The binder covers a mostly helical surface on the death domain of human receptor-interacting serine/threonine-protein kinase 1, where nonpolar side chains lie among polar and charged ones.

The target sequence is: TDKHLDPIRENLGKHWKNCARKLGFTQSQIDEIDHDYERDGLKEKVYQMLQKWVMREGIKGATVGKLAQALHQCSRIDLLSSLIYVS

The starting design, an 81-residue minibinder, is: SREMRYRRRARPYGREFERRFRARLPRGATAADVIAAFDESFDEVAALVRDPEVRREFLVMSLMVLARELRRAAERARRAQ

In silico complex, binder last:
């Protein structure tokens, strides 16, 4: 598919947004994080995405398992991890 | 801000979690190994965190560490092909 042609050259900002969609964020919510944390950098955007996801899902159970499963199933674990190691 | 204060208070728990988590990772850990080590290490340290807001920040820190180790496991699997 087209995603196989350009995974390494994709914009790092695009990768976190794809993960956010998989976690159930709407485009409007993604745009809000992107805008609100623009000056703070990509690592903080990812942190805020996860924090907002945790607040929505709650700390009580399943949250860790749900994230791990979503990342594992979407074949995007290496892309999400690359965003966290922003260099 | 209040968020940053909670995040600062969570950092020692994040460090202790990471220490336990890495100690449980076998050489050449698969994604399944990473997830199992994460679950056990997270449960142990989360039990020590009393403040719900600090625990929430600790969880977010832990998830960022998990994502990093899942990436490393995926990279190892790709090289073995």
């Amino acid at each position: 598919t087209d995603k196989h042609l350009d995974p390494i050259r994709e914009n790092l900002g695009k990768h976190w947004k794809n993960c956010a969609r998989k976690l159930g964020f709407t485009q409007s919510q993604i745009d809000e994080i992107d805008h609100d944390y623009e000056r703070d950098g990509l690592k903080e955007k990812v942190y805020q995405m996860l924090q907002k996801w945790v607040m929505r899902e709650g700390i009580k159970g399943a949250t860790v398992g749900k994230l791990a499963q979503a990342l594992h199933q979407c074949s995007r674990i290496d892309l999400l991890s690359s965003l966290i190691y922003v260099s | 801000s209040r968020e940053m204060r909670y995040r600062r208070r969570a950092r020692p728990y994040g460090r202790e979690f990471e220490r336990r988590f890495r100690a449980r990772l076998p050489r050449g850990a698969t994604a399944a190994d990473v997830i199992a080590a994460f679950d056990e290490s997270f449960d142990e340290v989360a039990a020590l965190v009393r403040d719900p807001e600090v625990r929430r920040e600790f969880l977010v820190m832990s998830l960022m560490v998990l994502a990093r180790e899942l990436r490393r496991a995926a990279e190892r699997a790709r090289r073995a092909q």

All structures and binding effects described here come from computation rather than measurement. Each mutant makes one swap in the best design so far and is compared with it, and a swap carries forward only where stated.

Q: Binder R56, in helix 3, rests against target V54 and M55. What does R56A do?

A: Predicted affinity decreases. The mutant cannot be placed reliably on the target, perhaps because alanine lacks the long stem with which arginine covers those nonpolar residues.

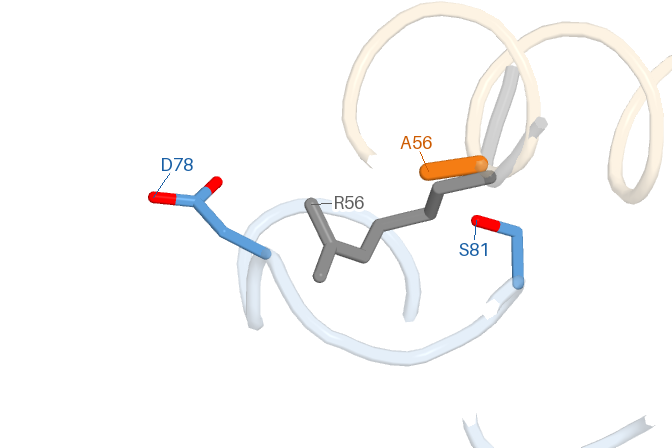
R56A is shown with the two binders overlaid, the old side chain gray, the new one orange, and target D78 and S81 blue. Only one of the repeated predictions is pictured each time, with dashes for its possible hydrogen bonds; some don't hold up in repeat predictions, and the text doesn't count them.

Q: In helix 1, binder R7 forms a salt bridge with target E44 and lies against Y47. How does R7M fare?

A: It is disfavored by the calculation, and its binding geometry is uncertain. Methionine is long but uncharged, so losing the salt bridge is a likely cost.

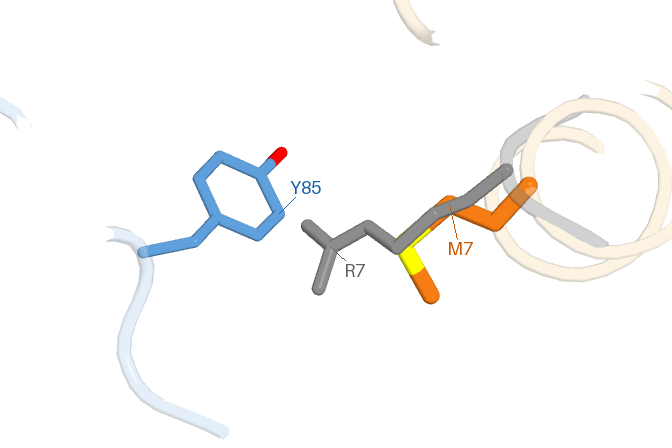
R7M is shown with the binders overlaid, alongside target Y85.

Q: Binder M61, in helix 3, also touches target Y47. What follows from M61L?

A: The swap is predicted to be deleterious, and no dependable model of the complex emerges. Branched leucine may fit against the ring less easily than flexible methionine.

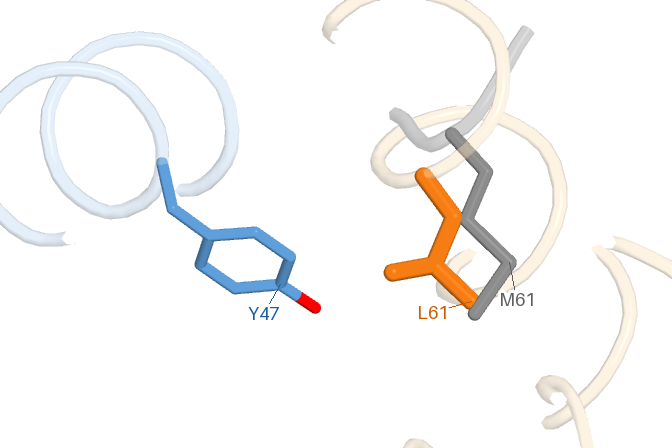
M61L appears with target Y47.

Q: Binder R55, in helix 3, only grazes I59 in a target loop. What is the effect of R55M?

A: Predicted affinity decreases. The mutant's position on the target is unresolved, so there are no trustworthy contacts to explain why.

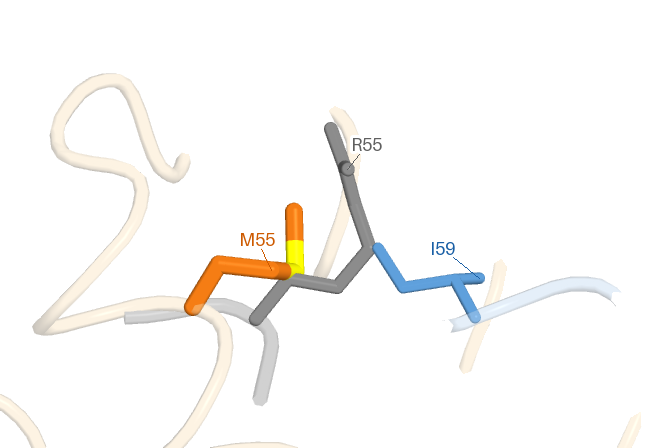
R55M is drawn with target I59.

Q: How does R55L fare at the same binder position, where arginine just reaches target I59?

A: It is slightly favored by the calculation and carries forward. Leucine settles against target I59 as the binder shifts. Since methionine does not help, shape probably matters as well as nonpolar character.

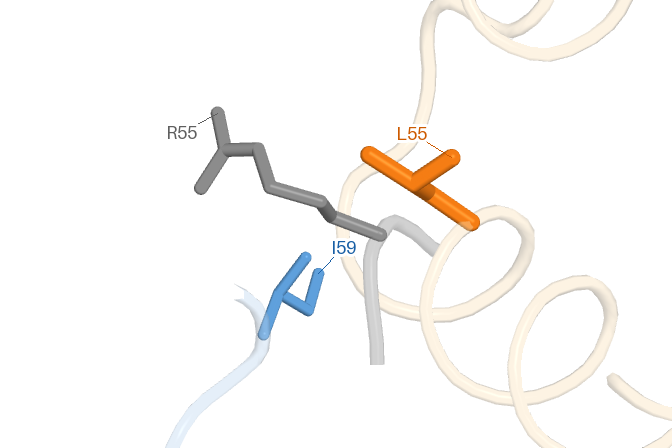
R55L is drawn with target I59.

Q: Farther along helix 3, binder R71 hydrogen-bonds to target S75. What happens with R71Y?

A: Predicted affinity increases greatly, and R71Y joins R55L in the best design so far. The tyrosine lies against target S81. A bulky, uncharged side chain may suit this area better than arginine, though that contact hardly explains so large a gain.

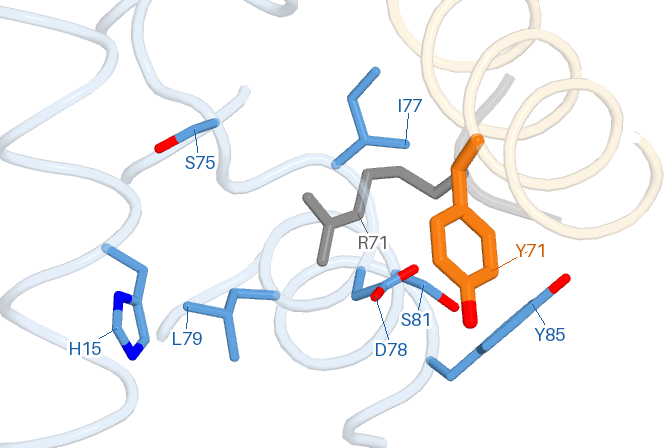
R71Y appears among target residues including S75, I77 and S81.

Q: Binder R56 still covers target V54 and M55. What does R56V do?

A: It is strongly disfavored by the calculation. Valine meets target M55 and I59 but misses V54, and the binder moves, with its M64 leaving target K43 and V46. Together with R56A, this suggests that the position needs arginine's reach.

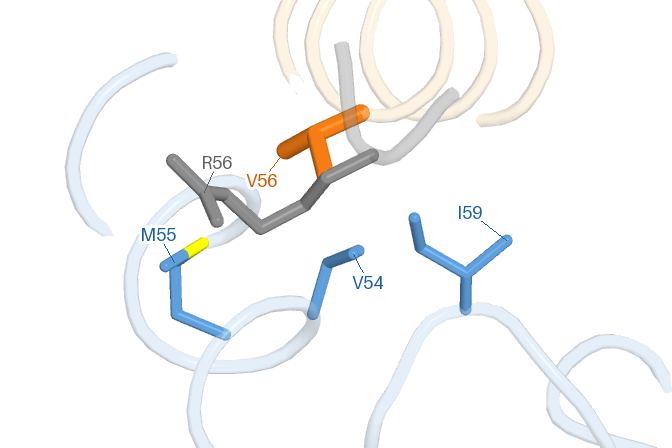
R56V is shown with target V54, M55 and I59.

Q: Binder Y71 sits against target S81. How does Y71L compare?

A: The swap is predicted to be neutral, so tyrosine stays. Leucine touches target L80, S81, L83 and I84, which suggests that nonpolar bulk can serve here without an aromatic ring.

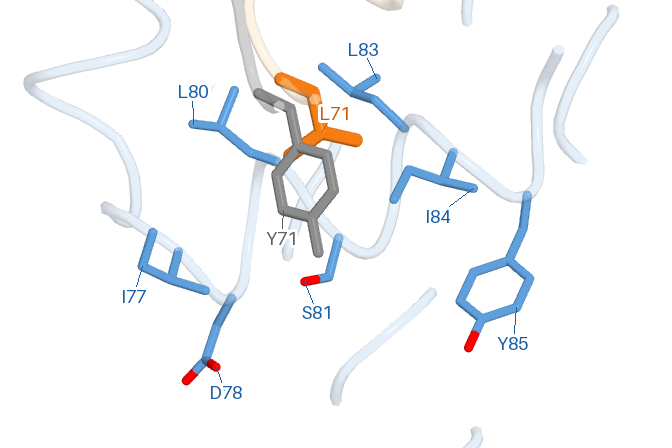
Y71L appears with target residues including L80, S81, L83 and I84.

Q: Binder L55 leans on target I59. What comes of L55Y?

A: Predicted affinity decreases sharply. Tyrosine still touches target I59, but binder L63 loses target W53 and binder M64 loses target K43. The larger ring may disturb how helix 3 sits.

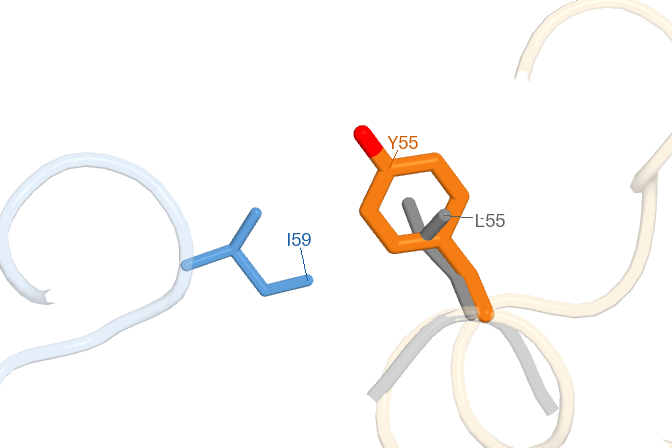
L55Y is drawn with target I59.

Q: Binder E3, in helix 1, hydrogen-bonds to target Q48 and Q51 and touches the latter, but lies near the like charge of target E44. What does E3L do?

A: Predicted affinity is essentially unchanged, and the swap is not kept. Leucine retains contact with target Q51. Relief from charge repulsion may offset the lost hydrogen bonds.

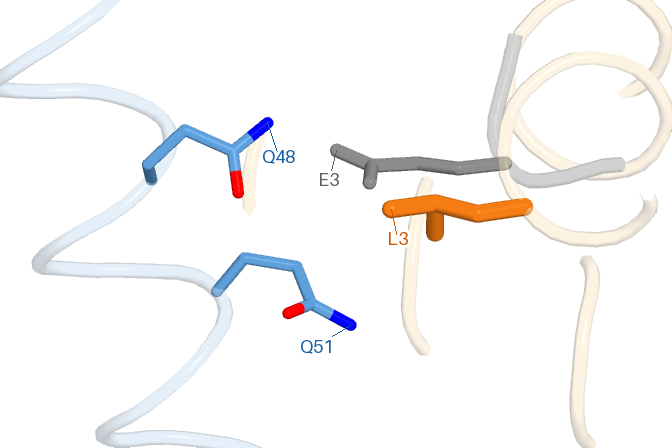
E3L is shown with target Q48 and Q51.

Q: Binder R68, in helix 3, makes only glancing contact with target I84. How does the charge reversal R68E fare?

A: It is predicted to be beneficial and enters the best design so far. The glutamate has no consistent partner in this model, but the binder shifts and its L70 meets target L71. A negative charge may be more welcome near target K43, though direct contacts here do not explain the gain.

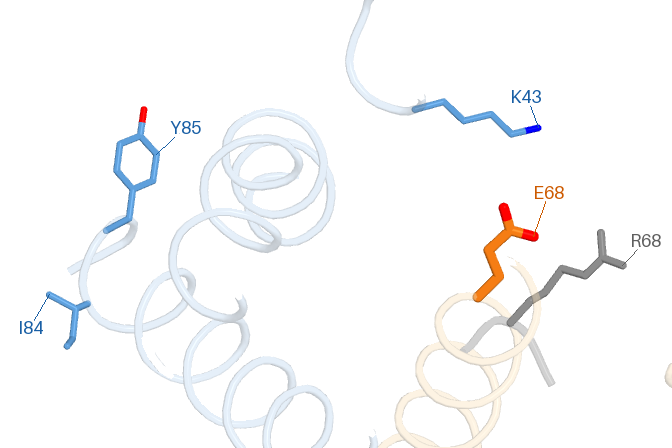
R68E appears with target K43, I84 and Y85.

Q: Binder V60, in helix 3, nestles among target Y47, L50, Q51 and V54. What is the effect of V60L?

A: The calculation strongly disfavors it and finds no convincing bound arrangement. The space that holds valine is probably too tight for leucine's longer shape.

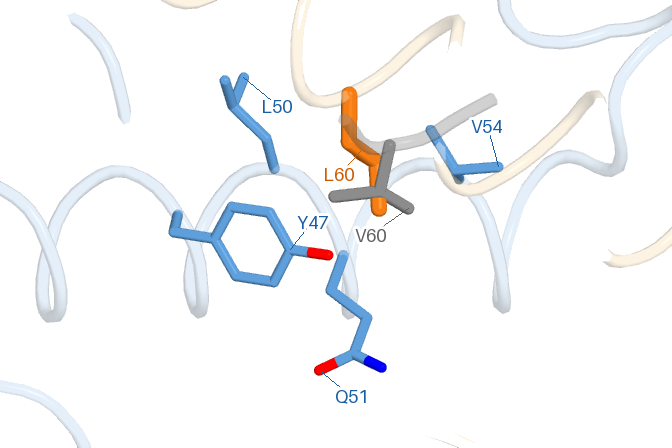
V60L is shown with target Y47, L50, Q51 and V54.

Q: In helix 2, binder D39 brushes target V64. What happens with D39A?

A: This mutant is predicted to be neutral, and aspartate remains. Alanine makes no lasting contact with the target, consistent with a peripheral position that contributes little.

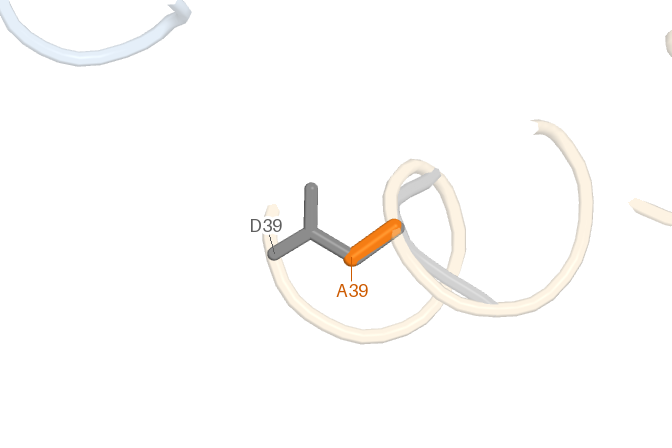
D39A is shown with the binders overlaid and no target residue near enough to draw.

Q: Binder M64, in helix 3, spans target K43, V46, Y47 and L50. How does M64I compare?

A: Predicted affinity decreases. Isoleucine keeps target Y47 and L50 but loses K43 and V46, and the binder repositions. The shorter, branched side chain seems unable to match methionine's reach.

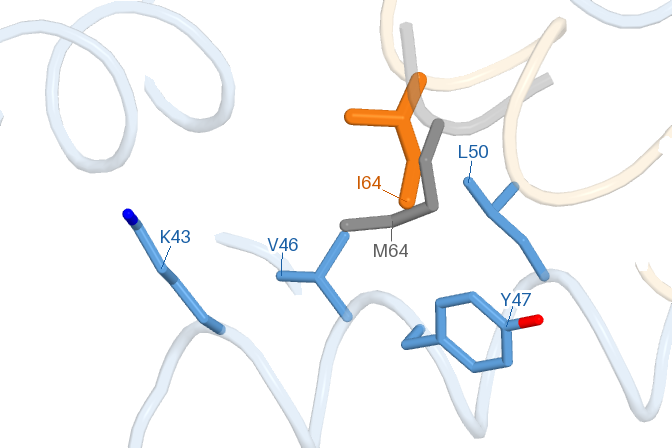
M64I appears with target K43, V46, Y47 and L50.

Q: Binder I35, in helix 2, presses against target V64. What does I35L do?

A: It is predicted to be strongly deleterious. Leucine scarcely reaches target V64, although binder Y71 and E75 gain contact with target L79. Moving the side chain's branch point probably spoils a close fit, even though the size is the same.

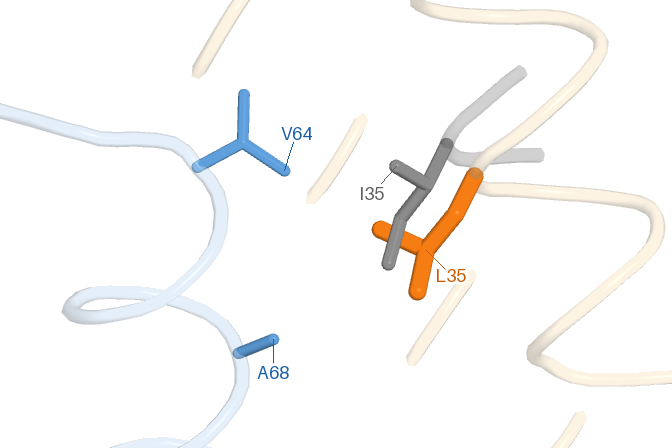
I35L is drawn with target V64 and A68.

Q: What follows from V60E, at the binder valine surrounded by target Y47, L50, Q51 and V54?

A: Predicted affinity decreases steeply, and the model cannot settle where the binder belongs. Glutamate, like leucine, may be too long, and it would also bury a charge in largely nonpolar surroundings.

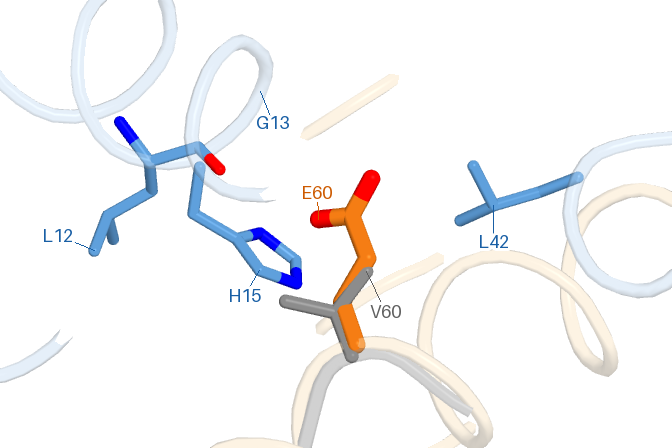
V60E is shown with the binders overlaid, alongside target L12, G13, H15 and L42.

Q: Binder L59, in helix 3, contacts target V54 and I59. How does L59A fare?

A: It is heavily disfavored by the calculation. Alanine keeps only target I59, and as the binder shifts, its I35 loses target V64 and its R56 loses target V54. Leucine's bulk likely helps seat both helices.

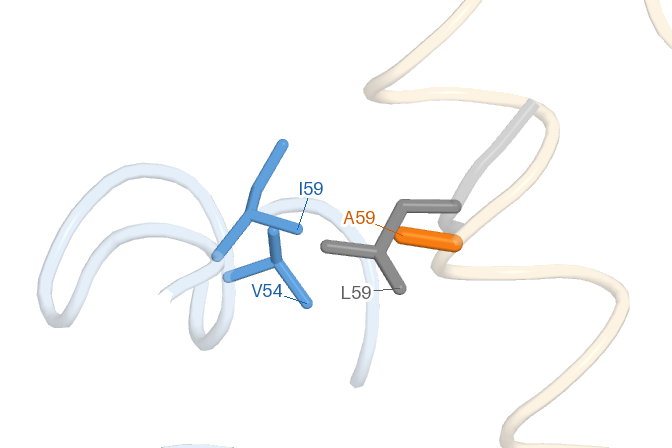
L59A appears with target V54 and I59.

Q: Binder A67, in helix 3, touches target L71. What is the effect of A67I?

A: Predicted affinity increases, and the swap carries forward. Isoleucine reaches target I8, L50 and L67 as well as L71. It appears to fill a nonpolar hollow that alanine leaves open, outweighing the contacts lost by binder L63 and L70.

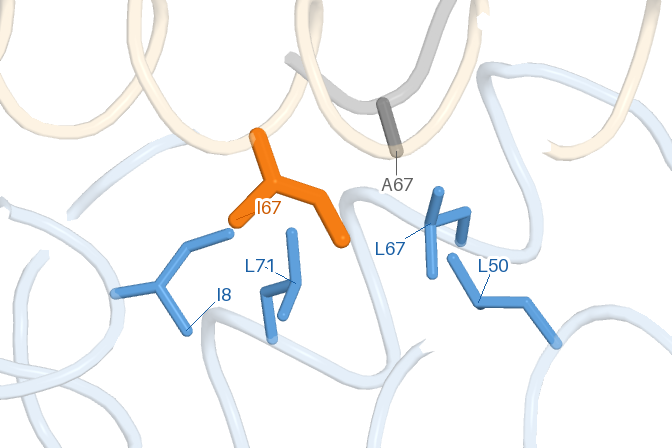
A67I is shown with target I8, L50, L67 and L71.

Q: Binder A31, in helix 2, lightly skims target loop residues L79, S82 and L83. What comes of A31N?

A: The swap is predicted to be neutral and is not kept. Asparagine touches target L79 and hydrogen-bonds to its backbone. That bond may only repay the cost of taking a polar group out of water.

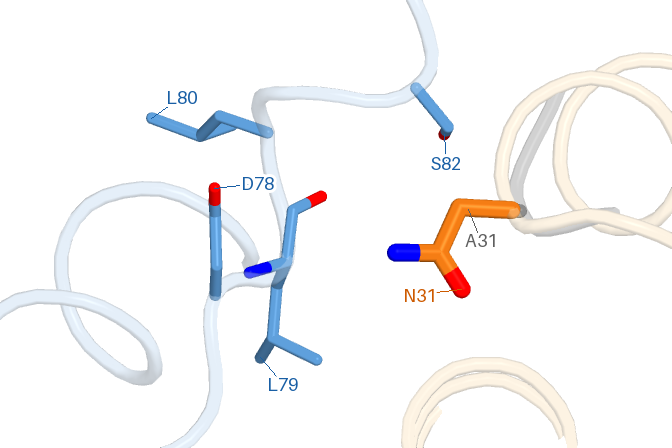
A31N appears with target D78, L79, L80 and S82.

The best design overall is R55L/A67I/R68E/R71Y. The calculation strongly favors it over the start and models its interface with confidence.

Its sequence is: SREMRYRRRARPYGREFERRFRARLPRGATAADVIAAFDESFDEVAALVRDPEVLREFLVMSLMVLIEELYRAAERARRAQ

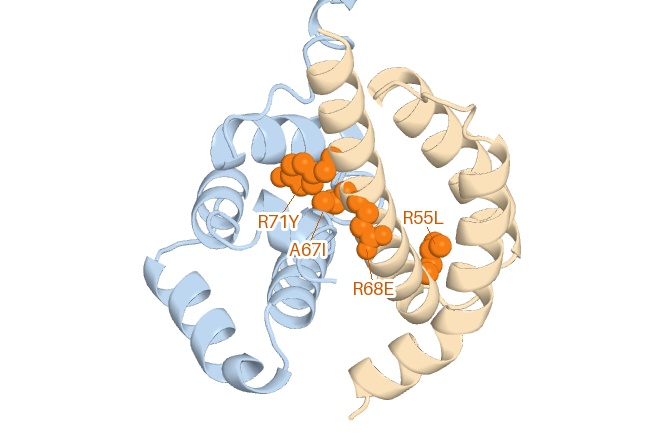
The whole final complex shows the target in pale blue and the binder in pale orange, with R55L/A67I/R68E/R71Y as orange spheres.

The predictions favor a binder whose helix 3 carries the interface with closely fitted, mostly nonpolar side chains. Binder position 60 prefers a small valine among target Y47, L50, Q51 and V54. Position 64 prefers a long methionine that reaches target K43 and V46, and position 67 an isoleucine against target I8, L50, L67 and L71. Binder leucines at 55 and 59 cover target I59, while binder R56 stretches over target V54 and M55. Methionine is preferred to leucine at binder position 61, and helix 2 contributes I35 against target V64 and L83.

Around this core, the predictions favor a bulky, uncharged tyrosine or leucine at binder position 71, along with complementary charges. In the final model, binder Y71 touches target N11, L71 and I77 and hydrogen-bonds to S75, binder R7 pairs with target E44, and binder E68 pairs with target K43 despite lying near target D6. Binder positions 3, 31 and 39 tolerate the swaps tried.

The calculation argues against a longer or charged side chain at binder position 60, shorter ones at 56, 59 or 64, methionine or tyrosine at 55, and loss of the charge at 7. Even swaps that look conservative, such as I35L and V60L, can cost a great deal of predicted affinity.